User: The target is a Fur family transcriptional regulator from Moraxella lincolnii: MSDMAHNCLSVSVATDFDVKQKIAEAKESCQQQGLRFTAQRKQIYRHILEATTPLGAYDILALMQQQHNESMMTQSKSKSKKSVAPPTVYRGLEFLLKAGFIHQLISINAFVPCCHPRQPHLAVFLMCKQCGRVQEYSHATLRAFIEQTKDATGFSPHRSVFEISGLCHQCHC

The starting design is a 67-residue minibinder: GLSFKEAILEALRLVFIAYKNGEISKEEFDQRADKIGNIAMVKSESPEEFEEILAQFSKGWDKIFNQ

In silico complex, binder last:
């Protein structure tokens, strides 16, 4: 059989064990690539992994601000009332995107974990309009469609993003 | 005729000024600034250009929220 379909029924990571496993894999991948997986980059990735729906940059910023405030409350001294700035988040997102650990959903300006970060692949993101959950789906026909499009038009594709809005199985029924 | 970087920085400056002057709410400021940040992330020509934009973003942010 030459059907190479991959279906990640939810990009959301459901358990603390799964989150820890993804973090460990990211750390190992960064070490192999000579990249620094800093505490801040880990923190941003963890928030994205733990979310049940896609997070935008300002959703992540709010989570980081909350965690920062909680940290300050356990330190009786330093009162850094400092607001976490959005560029902190954008730098982390750019790193995670380039490293292949997350995908950007262009239509909603939000981020989801990559189900297969160790293998570059073409994927379709199935976005439920009702519950907000996202599925990652990949099939050999996506590559074939891109190749046929290139052949038919002469366009040289660099980046392809496939996003489909609809209702997931749970919300359809 | 502004370059992409100049246009993004001008857009950020205007959003910061509008908020500082009380012309827009915090929610509206966040929405506009986030849109500009996402455009910069997607459309910057190089990592160096993106970092320059982010540095100015940080500087403007700190002047308003971390004085």
């Amino acid at each position: 059989m030459s059907d190479m379909a991959h279906n990640c029924l939810s990009v959301s990571v459901a358990t603390d064990f799964d989150v820890k496993q993804k973090i460990a894999e990211a750390k190992e991948s960064c070490q192999q690539q000579g990249l620094r997986f800093t505490a801040q980059r880990k923190q941003i990735y963890r928030h994205i992994l733990e979310a049940t729906t896609p997070l935008g940059a300002y959703d992540i910023l709010a989570l980081m601000q909350q965690q920062h405030n909680e940290s300050m409350m356990t330190q009786s001294k330093s009162k850094s009332k400092k607001s976490v700035a959005p560029p902190t988040v954008y730098r982390g997102l750019e790193f995670l995107l380039k490293a292949g650990f997350i995908h950007q959903l262009i239509s909603i300006n939000a981020f989801v974990p990559c189900c297969h970060p160790r293998q570059p692949h073409l994927a379709v993101f199935l976005m439920c309009k009702q519950c907000g959950r996202v599925q990652e789906y990949s099939h050999a026909t996506l590559r074939a469609f891109i190749e046929q499009t290139k052949d038919a038009t002469g366009f040289s594709p660099h980046r392809s993003v496939f996003e489909i809005s609809g209702l997931c199985h749970q919300c359809h029924c | 005729g502004l370059s992409f970087k100049e246009a993004i920085l001008e857009a950020l400056r205007l959003v910061f000024i509008a908020y500082k002057n009380g012309e827009i709410s915090k929610e509206e400021f966040d929405q506009r600034a986030d849109k500009i940040g996402n455009i910069a992330m997607v459309k910057s020509e190089s990592p160096e250009e993106f970092e320059e934009i982010l540095a100015q973003f940080s500087k403007g942010w700190d002047k308003i929220f971390n004085q």

Where do they meet?

Advisor: The binder's second helix lies against target Tyr58, Tyr90 and Phe111. Its third covers target Pro86, Pro87, Tyr90, Arg91, Glu94 and the loop around Ser83. All structures and outcomes here are computed predictions, plausible but never measured.

User: Does changing binder phenylalanine 57 to leucine improve the fit?

Advisor: No, predicted binding worsens greatly. Phe57 rests against target Pro86 and Pro87, while the variant has no reliable placement. Aromatic rings stack well on prolines, which leucine probably cannot reproduce.

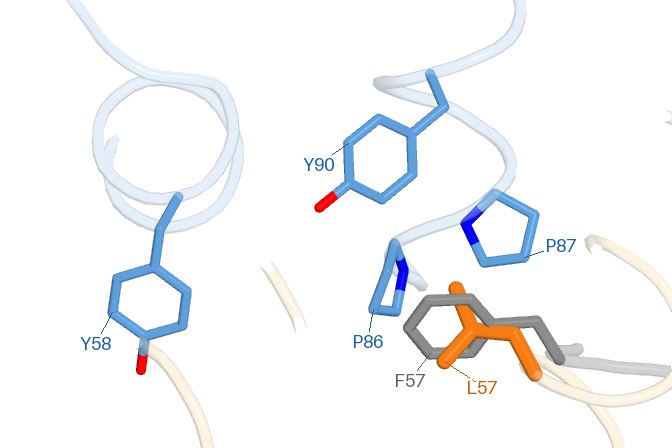
Phenylalanine 57 (gray) to leucine (orange), with target Pro86, Pro87 and Tyr90 in blue. Only one of the repeated predictions is pictured each time, with dashes for its possible hydrogen bonds; the description keeps to bonds found in a majority of the models.

User: True or false: phenylalanine 57 to aspartate binds about as well as the incumbent, the best design so far.

Advisor: False; it is predicted to bind far worse, with no dependable pose. A small, charged side chain seems a poor partner for the target's nonpolar proline rings.

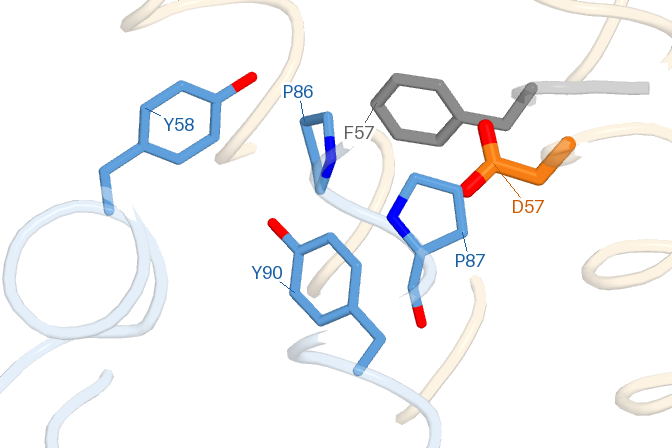
Phenylalanine 57 to aspartate, overlaid on the incumbent's pose by target Pro86 and Pro87.

User: Should I worry about leucine 54 to valine with phenylalanine 57 to methionine?

Advisor: Yes, binding is predicted to fall sharply. Binder Leu54 lies against target Pro87, Tyr90 and Arg91. Shortening it while removing the neighbouring ring leaves the pose uncertain, and either change could be responsible.

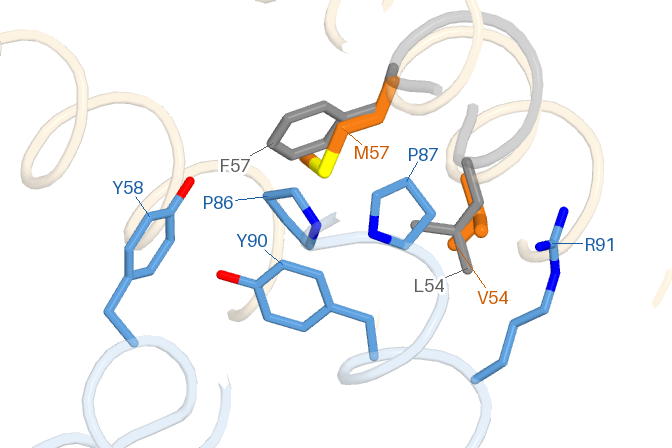
Leucine 54 to valine and phenylalanine 57 to methionine, near target Pro86, Pro87 and Tyr90.

User: I'm curious whether alanine 55 to lysine with tryptophan 61 to tyrosine holds the target more firmly.

Advisor: No, far less firmly, the predictions say, and without a settled pose. Binder Trp61 covers target Ser83, Ala85 and Pro86, and binder Ala55 grazes target Arg91. A smaller ring or repulsion between lysine and arginine might explain it.

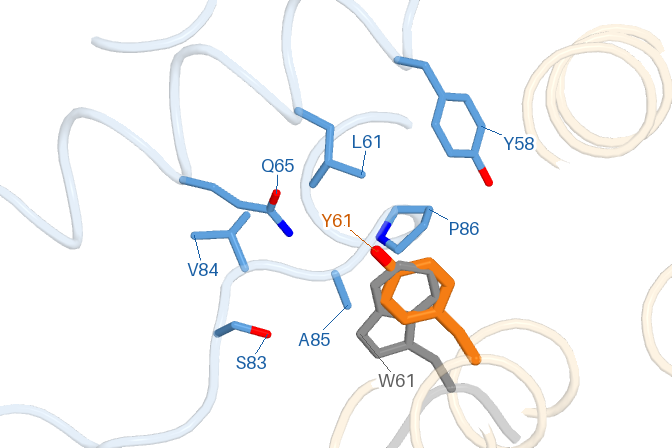
Tryptophan 61 to tyrosine, near target Ser83, Ala85 and Pro86.

User: Where does asparagine 38 to serine with tryptophan 61 to phenylalanine stand against the incumbent?

Advisor: Far behind in predicted binding. Ser38 hydrogen bonds to target Asn109, which Asn38 only brushes, and Phe61 keeps tryptophan's partners while adding target Val84. These contacts don't explain the drop.

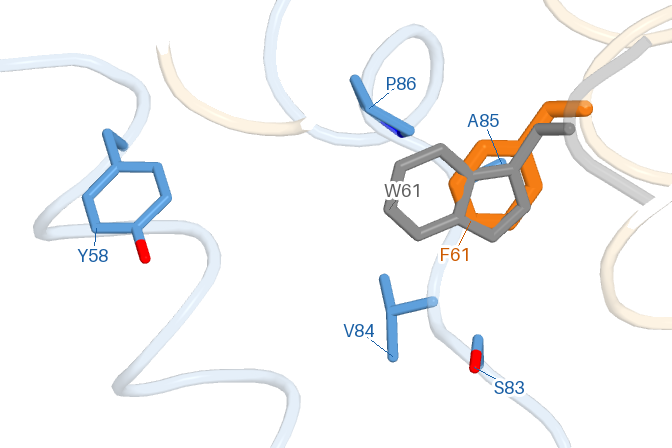
Tryptophan 61 to phenylalanine, beside target Ser83, Val84, Ala85 and Pro86.

User: Would alanine 33 to leucine hurt how the binder sticks?

Advisor: No, it is predicted to help, and this variant becomes the incumbent. Like alanine, Leu33 only skims target Tyr58 and Tyr90, and binder Trp61 loses its packing against target Ser83, so the contacts offer no clear reason.

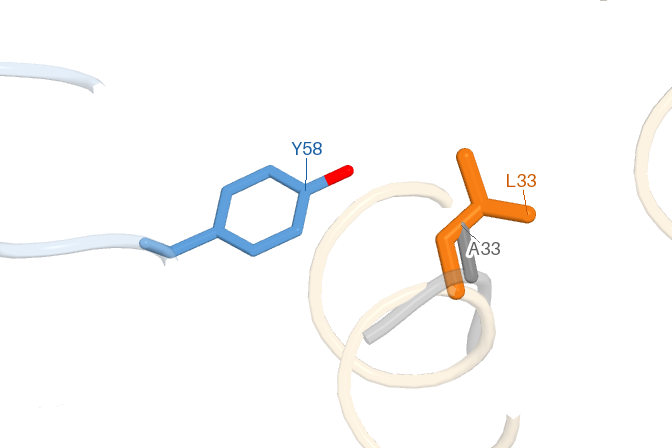
Alanine 33 to leucine, beside target Tyr58.

User: With Leu33 in place, does phenylalanine 57 to aspartate improve complementarity?

Advisor: No, computed binding worsens drastically. Here Phe57 meets target Tyr90 as well as both prolines. Aspartate again yields no trustworthy pose, plausibly because burying its charge is costly.

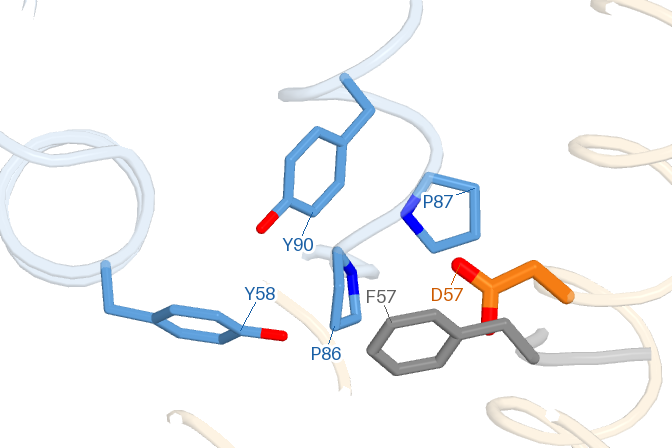
Phenylalanine 57 to aspartate, near target Pro86, Pro87 and Tyr90.

User: My claim for this round: phenylalanine 50 to aspartate with tryptophan 61 to leucine about equals the incumbent. True?

Advisor: False; predicted binding is far weaker and the placement unclear. Phe50 leans on target Glu94, which aspartate could repel. Leucine, meanwhile, has neither tryptophan's broad face for target Ala85 and Pro86 nor a side chain that can hydrogen bond to target Ser83.

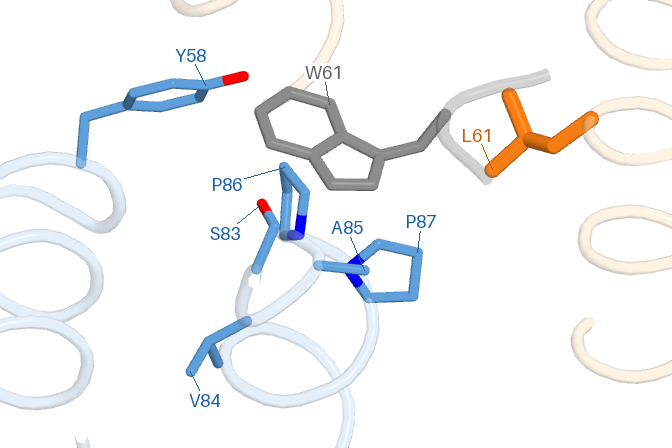
Tryptophan 61 to leucine, overlaid on the incumbent's pose by target Ser83, Ala85 and Pro86.

User: I'm worried phenylalanine 65 to leucine might wreck binding. Should I be?

Advisor: It is predicted to weaken binding, yes. Both side chains merely graze target Ser83. Elsewhere, binder Leu54 loses its packing against target Tyr90 and binder Met41 gains some against target Glu94, so the effect may be indirect.

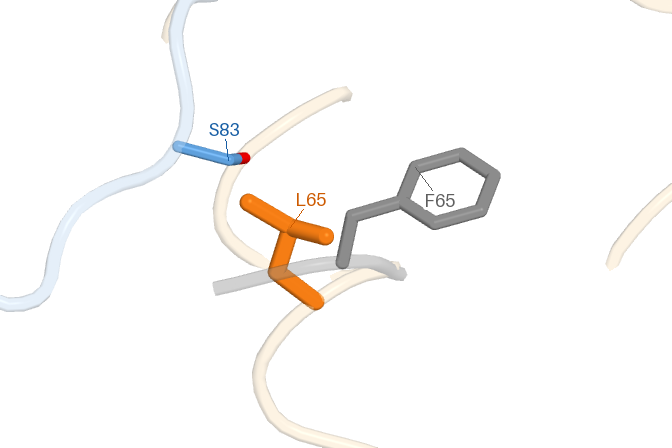
Phenylalanine 65 to leucine, beside target Ser83.

User: I wonder whether phenylalanine 50 to arginine with glutamate 51 to leucine grips more firmly.

Advisor: No, the modelled grip is much weaker, with no convincing pose. The changes remove both the ring against target Glu94 and the salt bridge to target Arg91; either loss could matter.

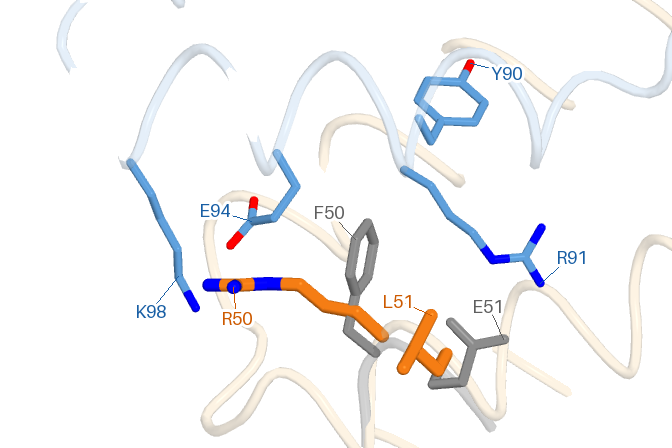
Phenylalanine 50 to arginine and glutamate 51 to leucine, overlaid on the incumbent's pose by target Arg91 and Glu94.

User: Where does aspartate 34 to asparagine stand?

Advisor: About level in predicted binding, so the incumbent stays. Both residues lie against target Tyr58 and hydrogen bond to target Tyr90, suggesting the charge is dispensable. Asparagine adds a backbone hydrogen bond to Tyr90, while binder Phe57 loses its packing there.

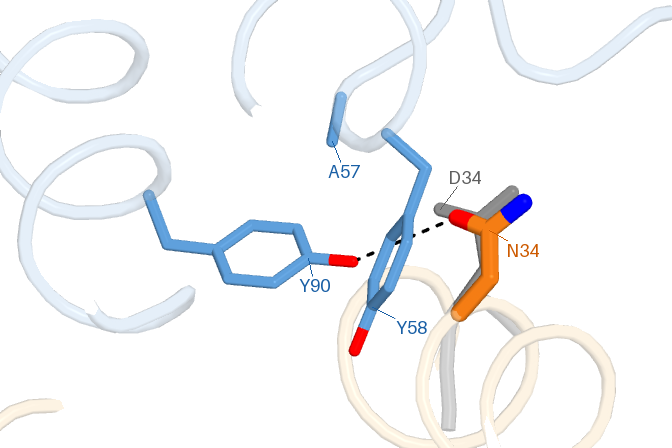
Aspartate 34 to asparagine, near target Tyr58 and Tyr90.

User: Would leucine 33 to phenylalanine with phenylalanine 57 to leucine hurt?

Advisor: Yes, it is predicted to hurt badly. Phe33 gains packing against target Tyr58 and Pro86, but Leu57 scarcely reaches target Pro87, and binder Leu54 comes away from target Tyr90. A ring at 33 apparently cannot replace the one at 57.

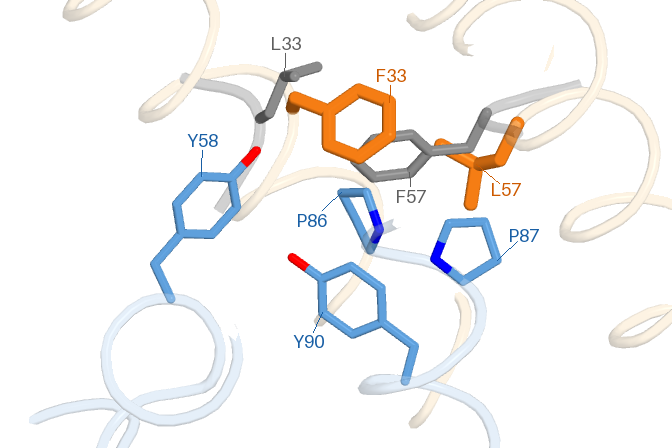
Leucine 33 to phenylalanine and phenylalanine 57 to leucine, near target Tyr58, Pro86 and Pro87.

User: Does methionine 41 to leucine with serine 58 to glycine improve the fit?

Advisor: Yes, predicted binding improves, and both changes join Leu33 in the incumbent. Leu41 keeps target Leu97 and Phe111, trading target Tyr90 and Leu93 for Glu94. Binder Gly58 brushes target Pro87, whereas serine also brushes Arg91. The less flexible leucine may suit this largely nonpolar patch, but neither change is tested alone.

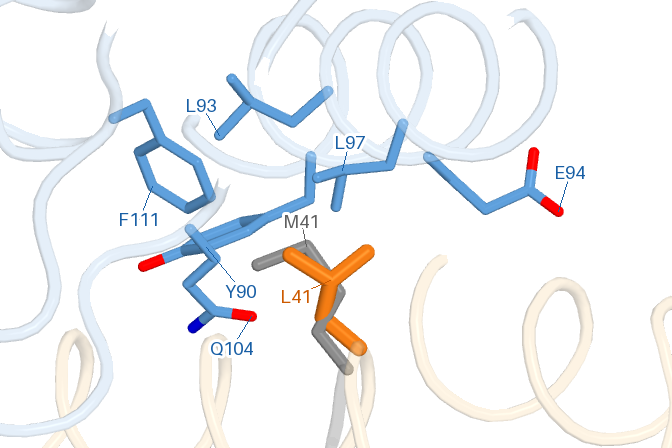
Methionine 41 to leucine, near target Glu94, Leu97 and Phe111.

User: True or false: glutamate 51 to leucine with leucine 54 to glutamate roughly matches this incumbent.

Advisor: False; expected binding is far poorer, and no clear pose emerges. The salt bridge to target Arg91 loses its glutamate, and Glu54 would probably bury a charge against target Pro87 and Tyr90.

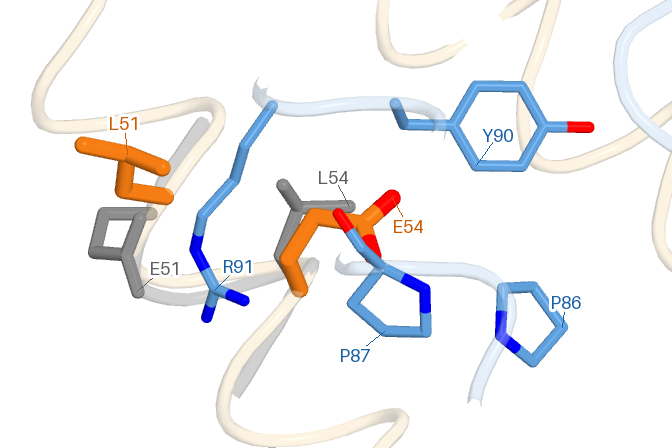
Glutamate 51 to leucine and leucine 54 to glutamate, overlaid on the incumbent's pose by target Pro87, Tyr90 and Arg91.

User: Is asparagine 38 to aspartate with leucine 54 to glutamate cause for worry?

Advisor: Yes, predicted binding drops steeply and the pose is unresolved. Asn38 now rests against target Asn109, and Leu54 against target Pro87, Tyr90 and Arg91. Glu54 is a suspect, being shared with the previous round, though the charge at 38 may contribute.

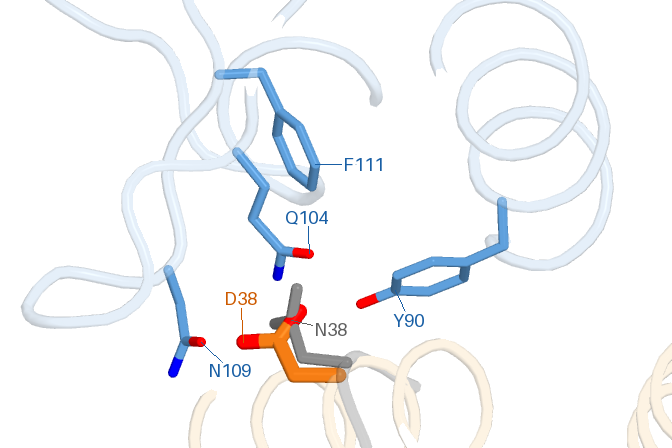
Asparagine 38 to aspartate, overlaid on the incumbent's pose by target Gln104, Asn109 and Phe111.

User: I'd like to know whether glycine 37 to valine holds the target more firmly.

Advisor: No, about as firmly in the predictions, so glycine stays. Valine turns a glancing contact with target Tyr90 into packing, and binder Asn38 gains a hydrogen bond to target Gln104. Lost hydrogen bonds may offset this: binder Asp34's backbone bond to target Tyr90, and those from binder Trp61 and Asn66 to target Ser83.

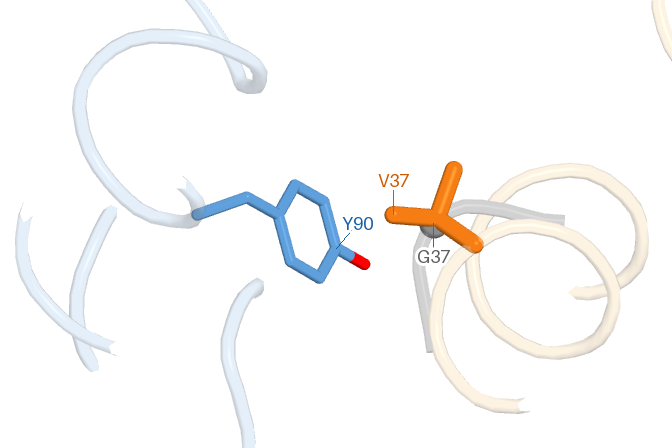
Glycine 37 to valine, beside target Tyr90.

User: How does aspartate 34 to glycine with phenylalanine 65 to histidine compare?

Advisor: It is predicted to trail far behind. Gly34 keeps the backbone hydrogen bond to target Tyr90 but loses the side-chain one and the packing against target Tyr58. His65 makes no steady contact. Binder Trp61 gains target Tyr58 and Leu61, yet it and binder Asn66 lose their hydrogen bonds to target Ser83. Either change could be at fault.

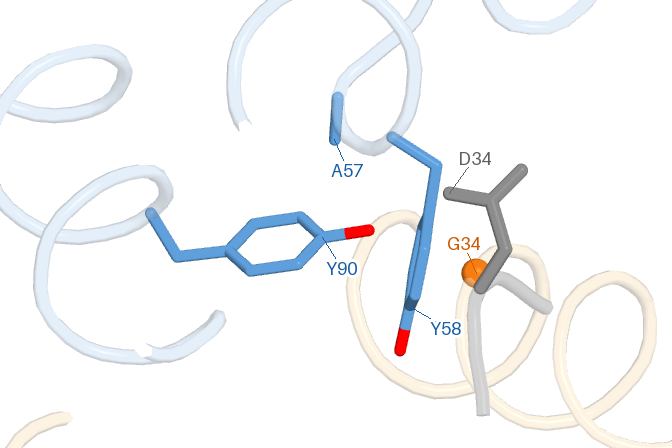
Aspartate 34 to glycine, near target Ala57, Tyr58 and Tyr90.

User: Would glycine 37 to isoleucine hurt?

Advisor: No, little effect is predicted, and the incumbent stays. Isoleucine settles against target Tyr90 with the same hydrogen bonds gained and lost as for valine.

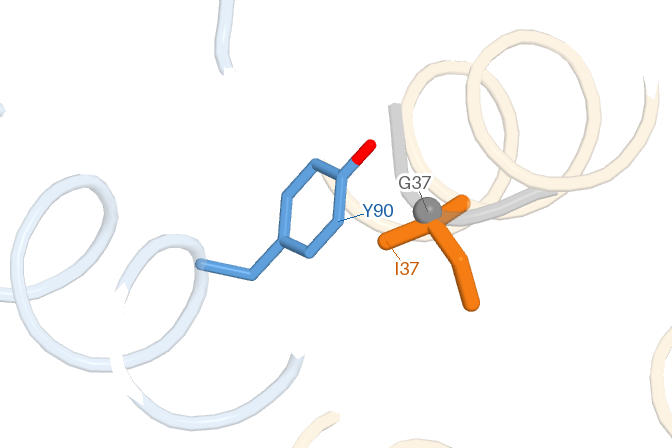
Glycine 37 to isoleucine, beside target Tyr90.

User: Which design is best overall?

Advisor: The one carrying alanine 33 to leucine, methionine 41 to leucine and serine 58 to glycine. It is predicted to bind far better than the start, with a confidently modelled interface.

Its sequence: GLSFKEAILEALRLVFIAYKNGEISKEEFDQRLDKIGNIALVKSESPEEFEEILAQFGKGWDKIFNQ

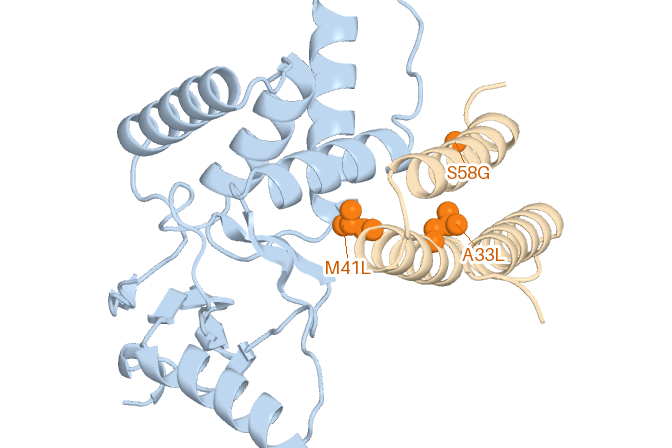
The final complex, with the target pale blue, the binder pale orange and side chains that differ from the start as orange spheres.

User: What does this target want from a binder?

Advisor: Most clearly, the predictions favor an aromatic ring at binder position 57, against target Pro86, Pro87 and Tyr90. They also favor nonpolar Leu54 beside it, broad Trp61 on the target's Ser83 loop, Phe50 against target Glu94 and acidic Glu51 paired with target Arg91, though that evidence comes only from paired changes.

On the binder's second helix, they favor leucine at 33, aspartate or asparagine at 34 to hydrogen bond with target Tyr90, and leucine at 41 against target Leu97 and Phe111, accompanied by glycine at binder position 58. Extra bulk at 37 brings no predicted gain. Avoid shrinking or removing the third helix's rings, even peripheral Phe65, and avoid charges at binder positions 50, 54 and 57.